# A helical minibinder on an ArsR family regulator

The surface covered by this binder was mostly helical and largely hydrophobic. It belonged to an ArsR family transcriptional regulator from Aquificales, and it combined a stretch near the N-terminus, rich in valine, leucine and phenylalanine, with a helical segment near the C-terminus. Charged side chains were scattered among the nonpolar ones.

Target sequence: MQTGTKVTELVKFFFALSEPIRLEIVRALLSAKELCVCQITQAFGLSQPNVSFHMRVLREADLVLWERRGRWVYYRLNLENPMLRAVLPFIEEGMEVSKIQTTACEVEP

Starting binder, 84 residues: NLKQKLKKRVYDFQNKYVQRFIKAIKNGESKKSINFHLKYARIAYKLSIAQLNKLLEFLKKGSKEYKIVEELIKESKKELKKLQ

Structure prediction before any mutation:
């Protein structure tokens, strides 16, 4: 068994969530089920490049999945990831019932 | 090495949230803001403990790696208790 693989996964996990904005994004995805890049930029007041960087970090830690729908990318939590599932109860603690108030990015053909 | 990298990542993760809590107090922020940051500091320790406990299941008892992770868990539990 490769102990180094499990440690490497945890190193990525802790790095990915060491920036509070990324933990907030995870909580937003848990609440909204899925968000596109523009919804995340609106919710957090960040530029699209900054959001794309944060989402790349979360993706590299296997915490989010993405799907292109037309010209837009949509993100959702990777709920198949056992590391994420193990901590969901703690991430949900005291989570506000308020939902992100954004419009849909756009309708794609 | 990988063991020191894990230890550093856990500390950096926890410290980022703890320092936001401490800064909120030092800045005299509202009670609501201070409680918000306290909540996130507690979450950081709970996440650490949960993940490190899962890692222990894959480590040989008595190994250097096991002892390092055990101590990280112990330290994290002690710090979490101070926040409750």
């Amino acid at each position: 068994m490769q102990t180094g693989t499990k440690v490497t996964e945890l190193v990525k996990f802790f790095f990915a969530l060491s920036e509070p904005i990324r933990l907030e994004i995870v909580r937003a995805l848990l609440s909204a089920k899925e968000l596109c890049v523009c919804q995340i930029t609106q919710a957090f007041g960040l530029s699209q490049p900054n959001v794309s960087f944060h989402m790349r970090v979360l993706r590299e830690a296997d915490l989010v999945l993405w799907e292109r729908r037309g010209r837009w990318v949509y993100y959702r939590l990777n709920l198949e990831n056992p590391m994420l599932r193990a901590v969901l109860p703690f991430i949900e603690e005291g989570m506000e019932v308020s939902k992100i108030q954004t419009t849909a990015c756009e309708v794609e053909p | 090495n990988l063991k020191q990298k894990l230890k550093k990542r856990v500390y950096d993760f926890q410290n980022k949230y703890v320092q936001r809590f401490i800064k909120a107090i030092k800045n005299g922020e509202s009670k609501k803001s201070i409680n918000f940051h306290l909540k996130y500091a507690r979450i950081a320790y709970k996440l650490s403990i949960a993940q490190l406990n899962k890692l222990l299941e894959f480590l040989k008892k008595g190994s250097k790696e096991y002892k390092i992770v055990e101590e990280l868990i112990k330290e994290s539990k002690k710090e979490l208790k101070k926040l409750q």

The binder's first helix ran along the target from Gly4 to Leu23, passing over Phe14. Its second helix touched some of the same stretch and also reached the target's Met83, Val87 and Phe90.

All structures and outcomes here were computed by a model that predicts structure, so real binding may differ. Each variant made one or more swaps in the baseline, meaning the best design up to that point, and was compared with it.

## Around the target's Phe14

The Ser48Lys swap, in the binder's second helix, was predicted to impair binding severely. The small serine had rested against the target's Phe14, and with lysine there the binder could not be placed reliably. A long, charged side chain probably had no room beside that aromatic ring.

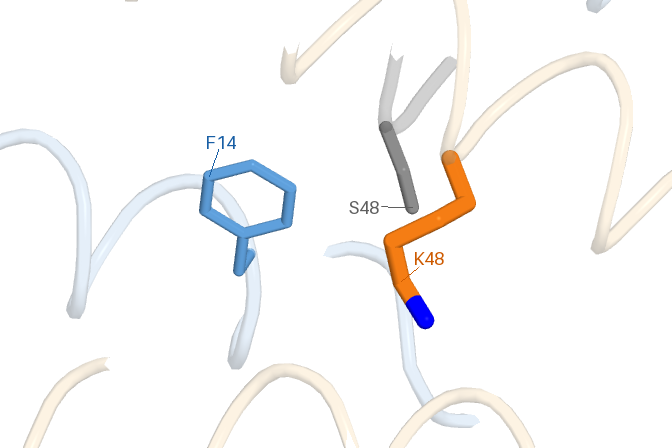
Ser48Lys beside the target's Phe14, with the old side chain in gray, the new one in orange and target residues in blue. Only one of the repeated predictions is pictured each time, with dashes for its possible hydrogen bonds; the text counts only contacts that most of the models share.

In the first helix, Leu6Lys was also expected to hurt badly. Leucine had nestled among the target's Val7, Val11 and Phe14, whereas the variant had no trustworthy bound arrangement. The likely cost was pushing a charge into a nonpolar patch with nothing to balance it.

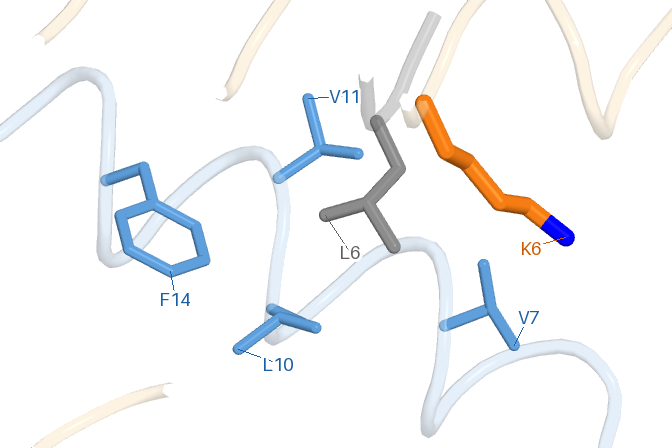
Leu6Lys with the target's Val7, Leu10, Val11 and Phe14.

Combining Leu6Lys with Tyr17Glu was predicted to impair binding greatly. The binder's Tyr17 had hydrogen-bonded to the backbone of the target's Leu17 and leaned on its Pro20 and Leu23. Again the binder's placement was uncertain. Since Leu6Lys had done that alone, the variant said little about the glutamate.

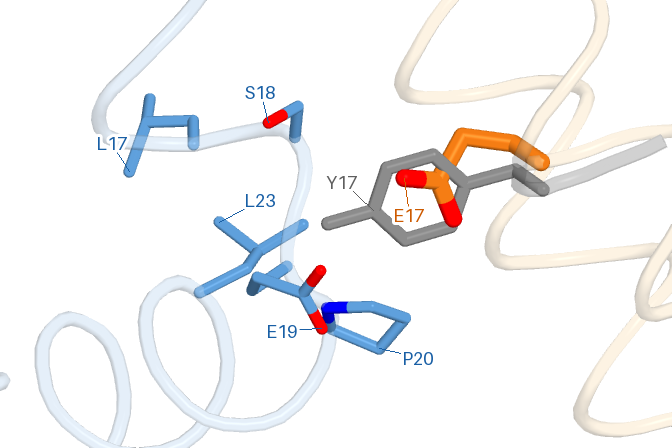
Tyr17Glu, with the variant laid onto the earlier design's pose, near the target's Leu17, Pro20 and Leu23.

## Along both helical faces

Lys5Ser and Lys46Trp together were expected to hurt. Serine only grazed the target's Val11, on which the binder's Lys5 had rested. Tryptophan still met the target's Phe90 and Glu93, but could not replace lysine's salt bridge to Glu93. Either loss could have contributed.

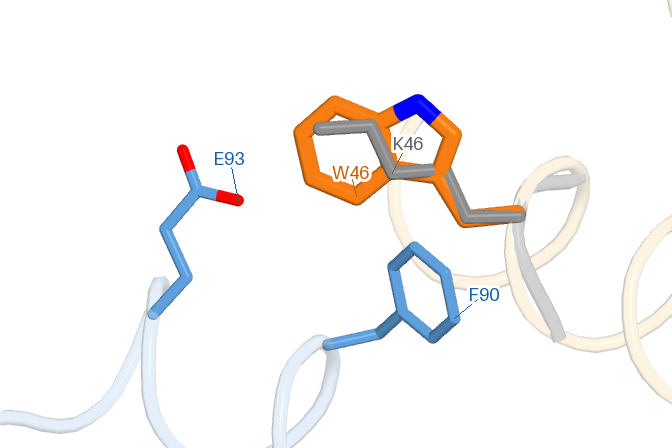
Lys46Trp next to the target's Phe90 and Glu93.

A variant with Leu2Ile and Phe13Ile, both in the first helix, was predicted to impair binding sharply. The binder's Ile2 kept the target's Val7 but lost Gly4. Its Ile13 touched the target's Phe14, Leu17 and Ser18, just as phenylalanine had, and its Phe36 newly reached the target's Glu24. These modest changes did not explain so large a drop, although isoleucine's branching near the backbone can be awkward in a helix.

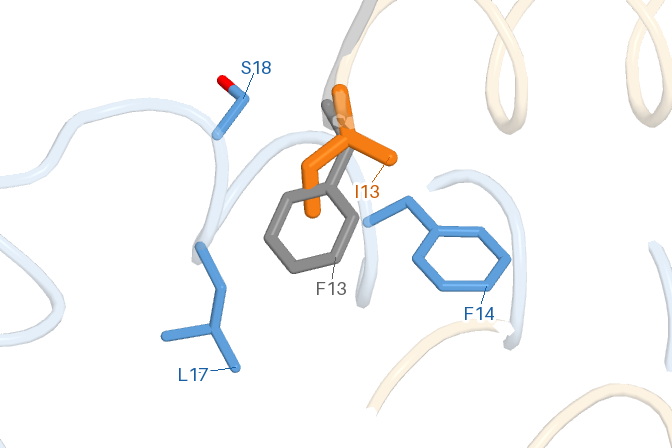
Phe13Ile against the target's Phe14, Leu17 and Ser18.

Ser48Trp was expected to hurt a great deal. In place of serine's contact with the target's Phe14, there was no dependable complex to inspect. An aromatic side chain had now fared as poorly here as a charged one, suggesting that bulk was the shared problem.

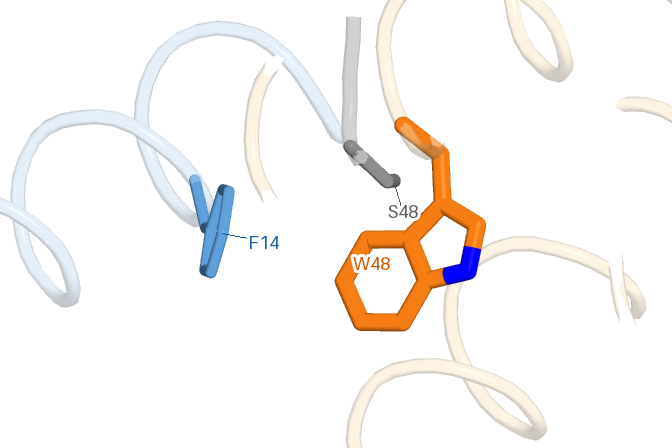
Ser48Trp beside the target's Phe14.

The prediction for Ile43Arg, in the second helix, was impaired binding. Isoleucine had only brushed the target's Leu23 and Phe90. Arginine lay against Phe90 and hydrogen-bonded to the target's backbone at Phe90 and Glu93, but it also brought a positive charge close to the target's Arg27. Meanwhile the binder's Gln51 lost touch with the target's Phe14. Repulsion and that lost contact may have outweighed the new bonds.

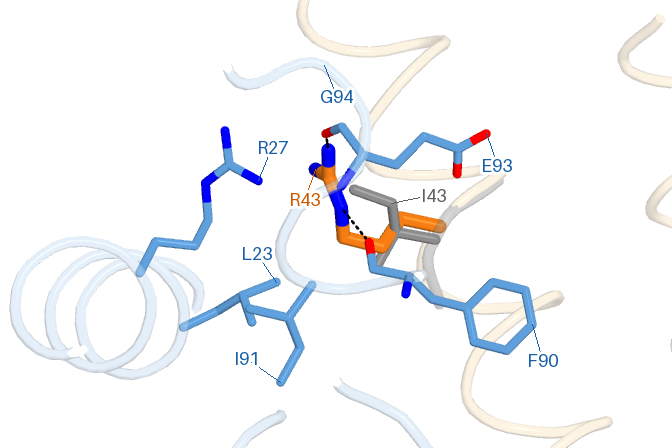
Ile43Arg among the target's Leu23, Arg27, Phe90 and Glu93.

Leu6Val paired with Tyr17Arg was expected to hurt severely. The shorter valine only skimmed the target's Val7 and Leu10, giving up leucine's hold on Val11 and Phe14. Arginine kept the target's Pro20 but lost Leu23 and the backbone bond to Leu17, and the binder's Arg20 also left Pro20. The first helix lost contacts at both sites, so neither swap could take the blame alone.

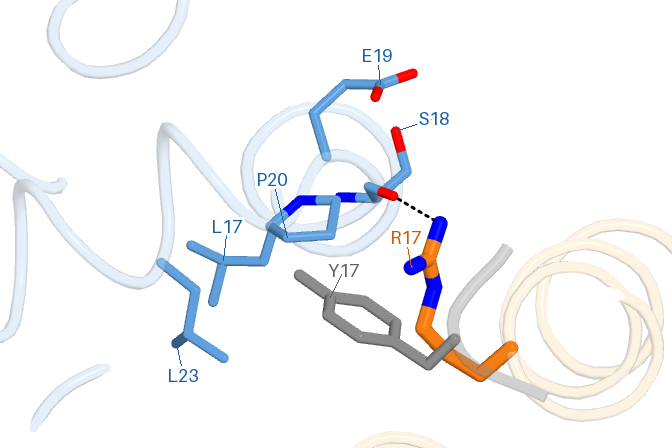
Tyr17Arg near the target's Leu17, Pro20 and Leu23.

## The second helix and the target's Phe90 region

Trimming the binder with Tyr40Ala and Lys46Ala was predicted to impair binding greatly. Tyrosine had covered the target's Leu23 and Glu24 and hydrogen-bonded to the latter, while alanine made no lasting contact. The binder's Ala46 still touched the target's Phe90 but had no salt bridge to Glu93, and its Gln51 slipped away from the target's Phe14. Removing packing and polar interactions together plausibly caused the drop.

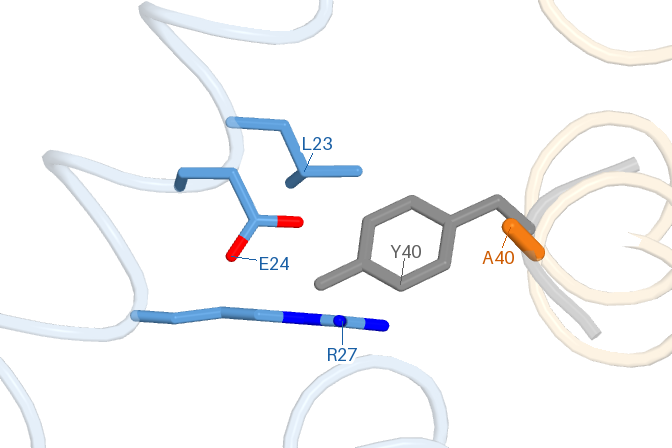
Tyr40Ala opposite the target's Leu23, Glu24 and Arg27.

Ala50Trp was expected to hurt badly. Alanine had touched only the target's Phe90, while tryptophan also spread over Phe13, Met83, Ala86 and Val87, and the binder's Phe58 gained the target's Val7. However, the binder's neighboring Gln51 lost the target's Leu10 and Phe13, along with its bond to the Met83 backbone. The large ring seemed to win its contacts by crowding its neighbor.

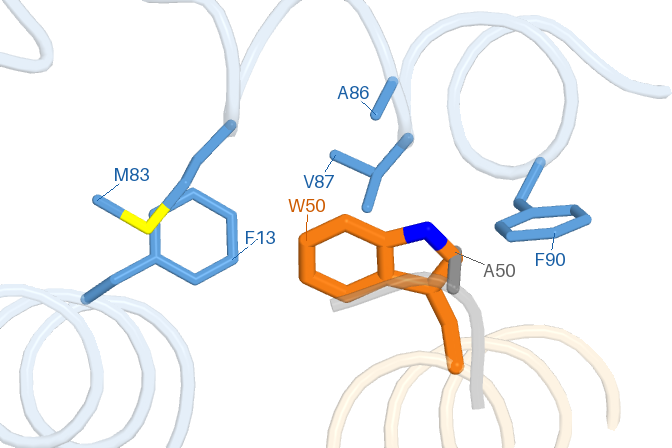
Ala50Trp with the target's Phe13, Met83, Ala86, Val87 and Phe90.

Ala50Arg together with Gln51Leu was predicted to improve binding. Arginine stretched across the target's Ala86, Val87 and Phe90 and hydrogen-bonded to the Ala86 backbone. Leucine gave up glutamine's backbone bond but occupied the same pocket, formed by the target's Leu10, Phe13, Phe14, Met83 and Val87. That hydrophobic lining should suit leucine better than a polar amide, though this variant could not separate the swaps. Both entered the baseline.

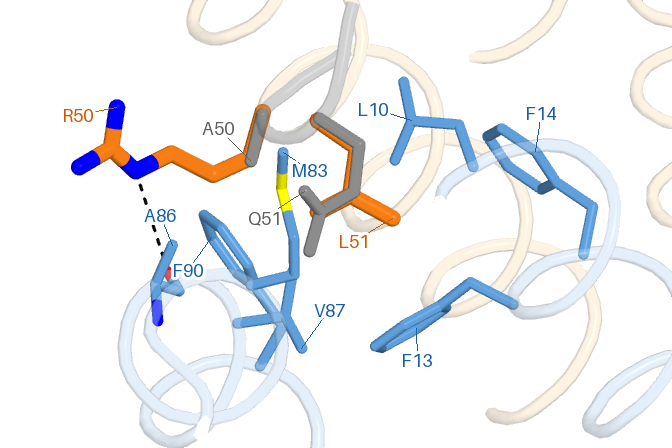
Gln51Leu and Ala50Arg with the target's Leu10, Phe13, Phe14, Met83, Ala86, Val87 and Phe90.

## The target's stretch from Val11 to Leu23

Against the new baseline, Tyr17Trp was expected to hurt greatly. Tryptophan preserved the bond to the target's Leu17 backbone and the contacts with Pro20 and Leu23, but lost Ser18. Nearby, the binder's Lys16 left the target's Pro20. The binder's Tyr40 traded packing against the target's Glu24 for a backbone bond to Gly94, and the binder's Lys39 shifted from the target's Arg27 toward Glu93. The larger ring may have disturbed the fit, but no single contact clearly explained the result.

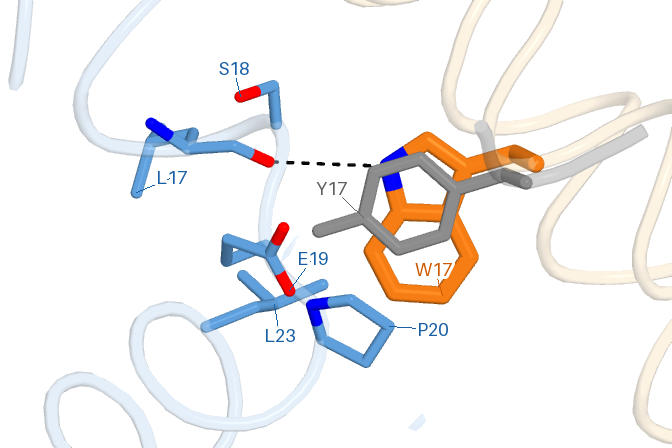
Tyr17Trp near the target's Leu17, Ser18, Pro20 and Leu23.

With Arg9Leu and Ser48Thr, binding was predicted to be strongly impaired. Arginine had lain along the target's Val11 and Phe15, whereas leucine kept Val11 and turned toward Leu10 and Phe14. Threonine made only glancing contact with Phe14, where serine had sat snugly. The binder's Leu2 and Lys5 also lost their target contacts, so the pair appeared to dislodge the beginning of the first helix.

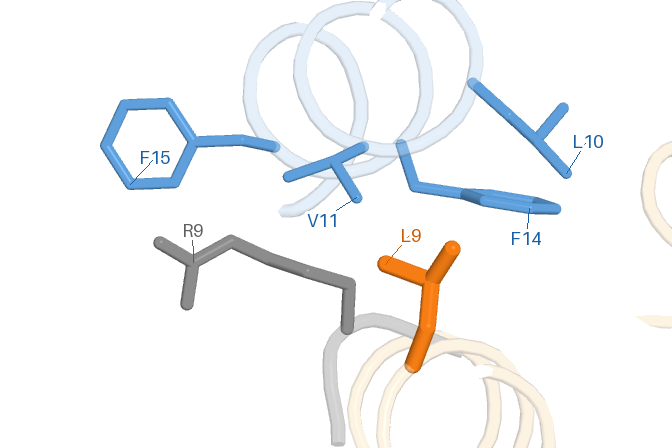
Arg9Leu with the target's Leu10, Val11, Phe14 and Phe15.

## The C-terminal turns of the second helix

Lys54Tyr was expected to help, and it joined the baseline. Lysine had touched the target's Ala86, while tyrosine settled onto Pro82 and Met83, both good partners for an aromatic ring. The binder's Lys39, Ile43 and Phe58 gained the target's Gly94, Phe90 and Gln2, respectively, and Lys39 moved clear of the like-charged target residue Arg27. These gains apparently outweighed the loss of the binder's Arg50 backbone bond and of its Leu47 contact with the target's Ile91.

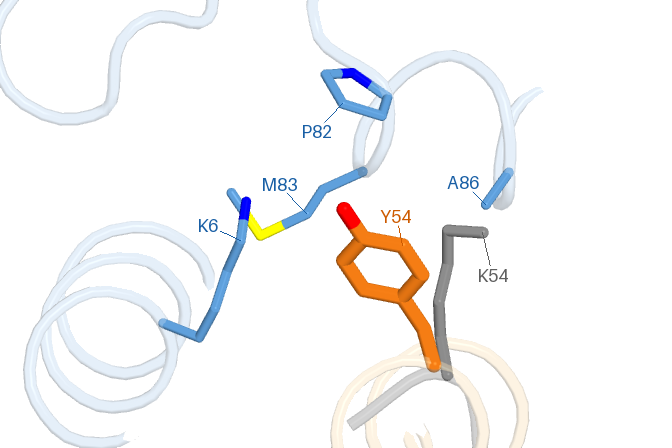
Lys54Tyr among the target's Lys6, Pro82, Met83 and Ala86.

One position along, Leu55Gln was predicted to impair binding. Leucine had spanned the target's Lys6, Val7 and Leu10, and glutamine held only Leu10. The binder's Leu6 and Leu51 picked up Leu10 and its Arg50 regained the bond to the target's backbone, but Leu6 lost the target's Phe14, and the binder's Phe58 lost its links to the target's Gln2 and Thr3. A polar amide was probably a poor substitute on this mostly greasy patch.

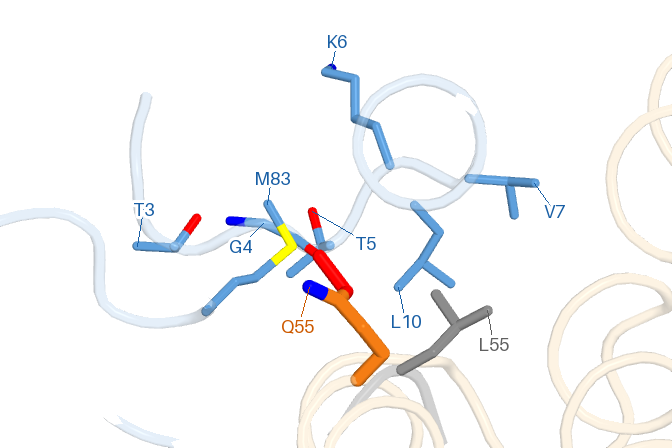
Leu55Gln near the target's Lys6, Val7 and Leu10.

## The target's Arg27 and Glu93

Tyr40Glu was predicted to improve binding and was carried forward. In the baseline, tyrosine had contacted the target's Leu23, Glu24 and Arg27, hydrogen-bonding to both charged residues. Glutamate instead formed a salt bridge with Arg27, despite sitting near the negative Glu24. The binder's Lys39 moved from the target's Gly94 to Glu93, bonding to its backbone, while the binder's Phe58 lost the target's Gln2. The charge pair seemed to more than repay the missing ring.

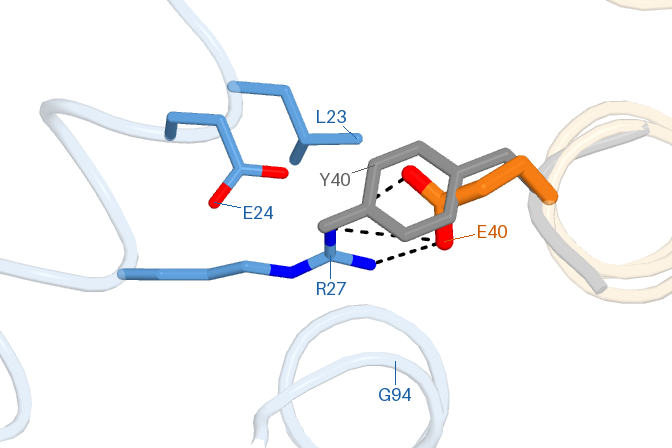
Tyr40Glu opposite the target's Leu23, Glu24 and Arg27.

Lys46Arg was expected neither to help nor to hurt, so lysine stayed. Both side chains lay against the target's Phe90 and formed a salt bridge with Glu93. Either long, positive residue appeared able to do the job.

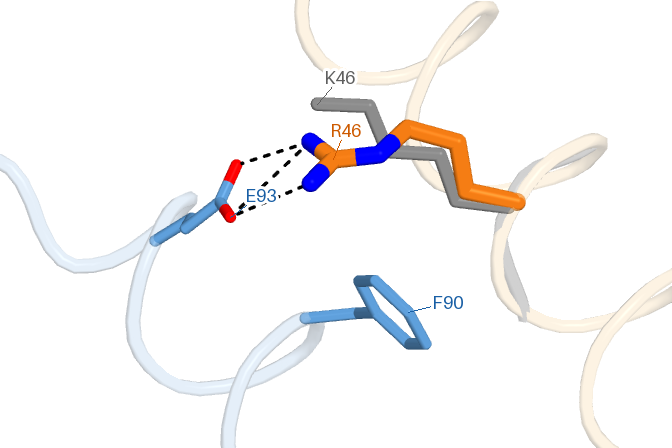
Lys46Arg next to the target's Phe90 and Glu93.

## Beside the target's Val87 and Val11

Reverting a swap with Arg50Ala left predicted binding about the same, and the baseline kept arginine. Alanine retained the target's Phe90 but lost Ala86 and Val87, while the binder's Leu47 gained Phe90. Because arginine was dispensable in this setting, Gln51Leu probably supplied most of the earlier pair's benefit.

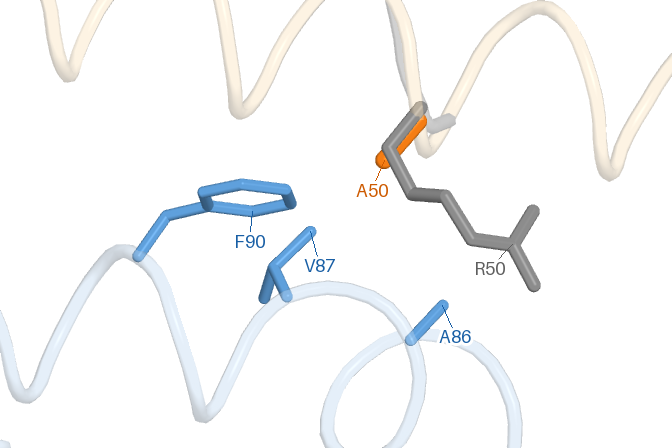
Arg50Ala with the target's Ala86, Val87 and Phe90.

No appreciable change was expected from Lys5Asn, which was not kept. Asparagine rested on the target's Val11 as lysine had, suggesting that this contact did not depend on a positive charge.

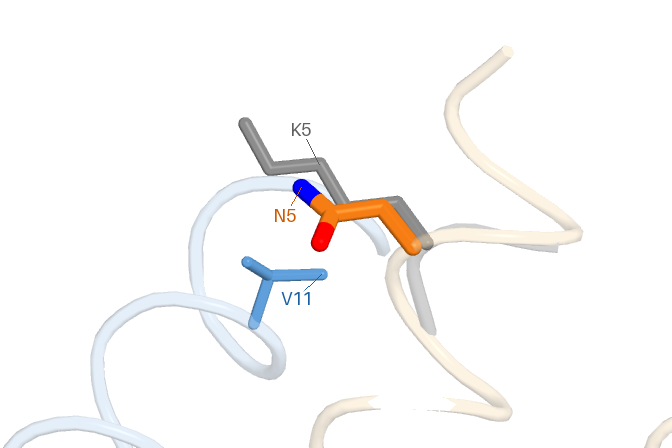
Lys5Asn beside the target's Val11.

## The whole interface

The best design carried Tyr40Glu, Ala50Arg, Gln51Leu and Lys54Tyr. It was predicted to bind far better than the start, and its interface was modelled with confidence.

Final binder: NLKQKLKKRVYDFQNKYVQRFIKAIKNGESKKSINFHLKEARIAYKLSIRLLNYLLEFLKKGSKEYKIVEELIKESKKELKKLQ

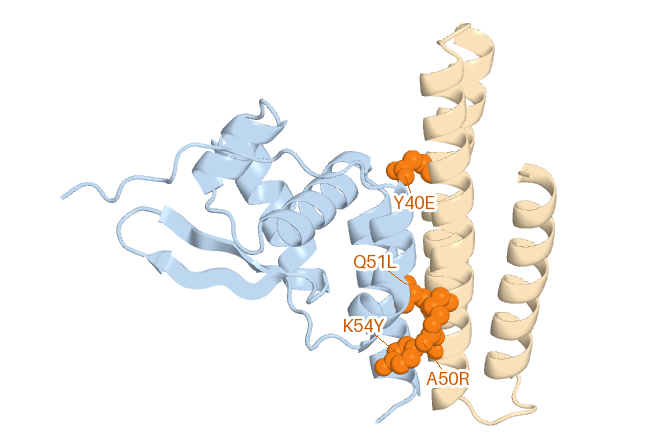
The final complex, with the target in pale blue, the binder in pale orange and side chains that differ from the start as orange spheres.

The predictions favored close-fitting nonpolar side chains over the target's Val7, Leu10, Val11, Phe14, Met83 and Val87, with leucines at binder positions 6, 51 and 55. They also favored a small serine at 48 against the target's Phe14, tyrosine at 17 by the target's Pro20, and tyrosine at 54 over the target's Pro82 and Met83. The binder's Leu2, Arg9 and Phe13 looked worth keeping, though each was changed only as part of a pair.

For the charged parts of the site, the predictions favored glutamate at binder position 40 facing the target's Arg27, and lysine or arginine at 46 facing the target's Glu93. Binder position 5 accepted lysine or asparagine, and 50 accepted alanine or arginine. The choices they disfavored in the binder were bulk at 48, tryptophan at 17 or 50, lysine at 6, glutamine at 55, and arginine at 43, close to the target's Arg27.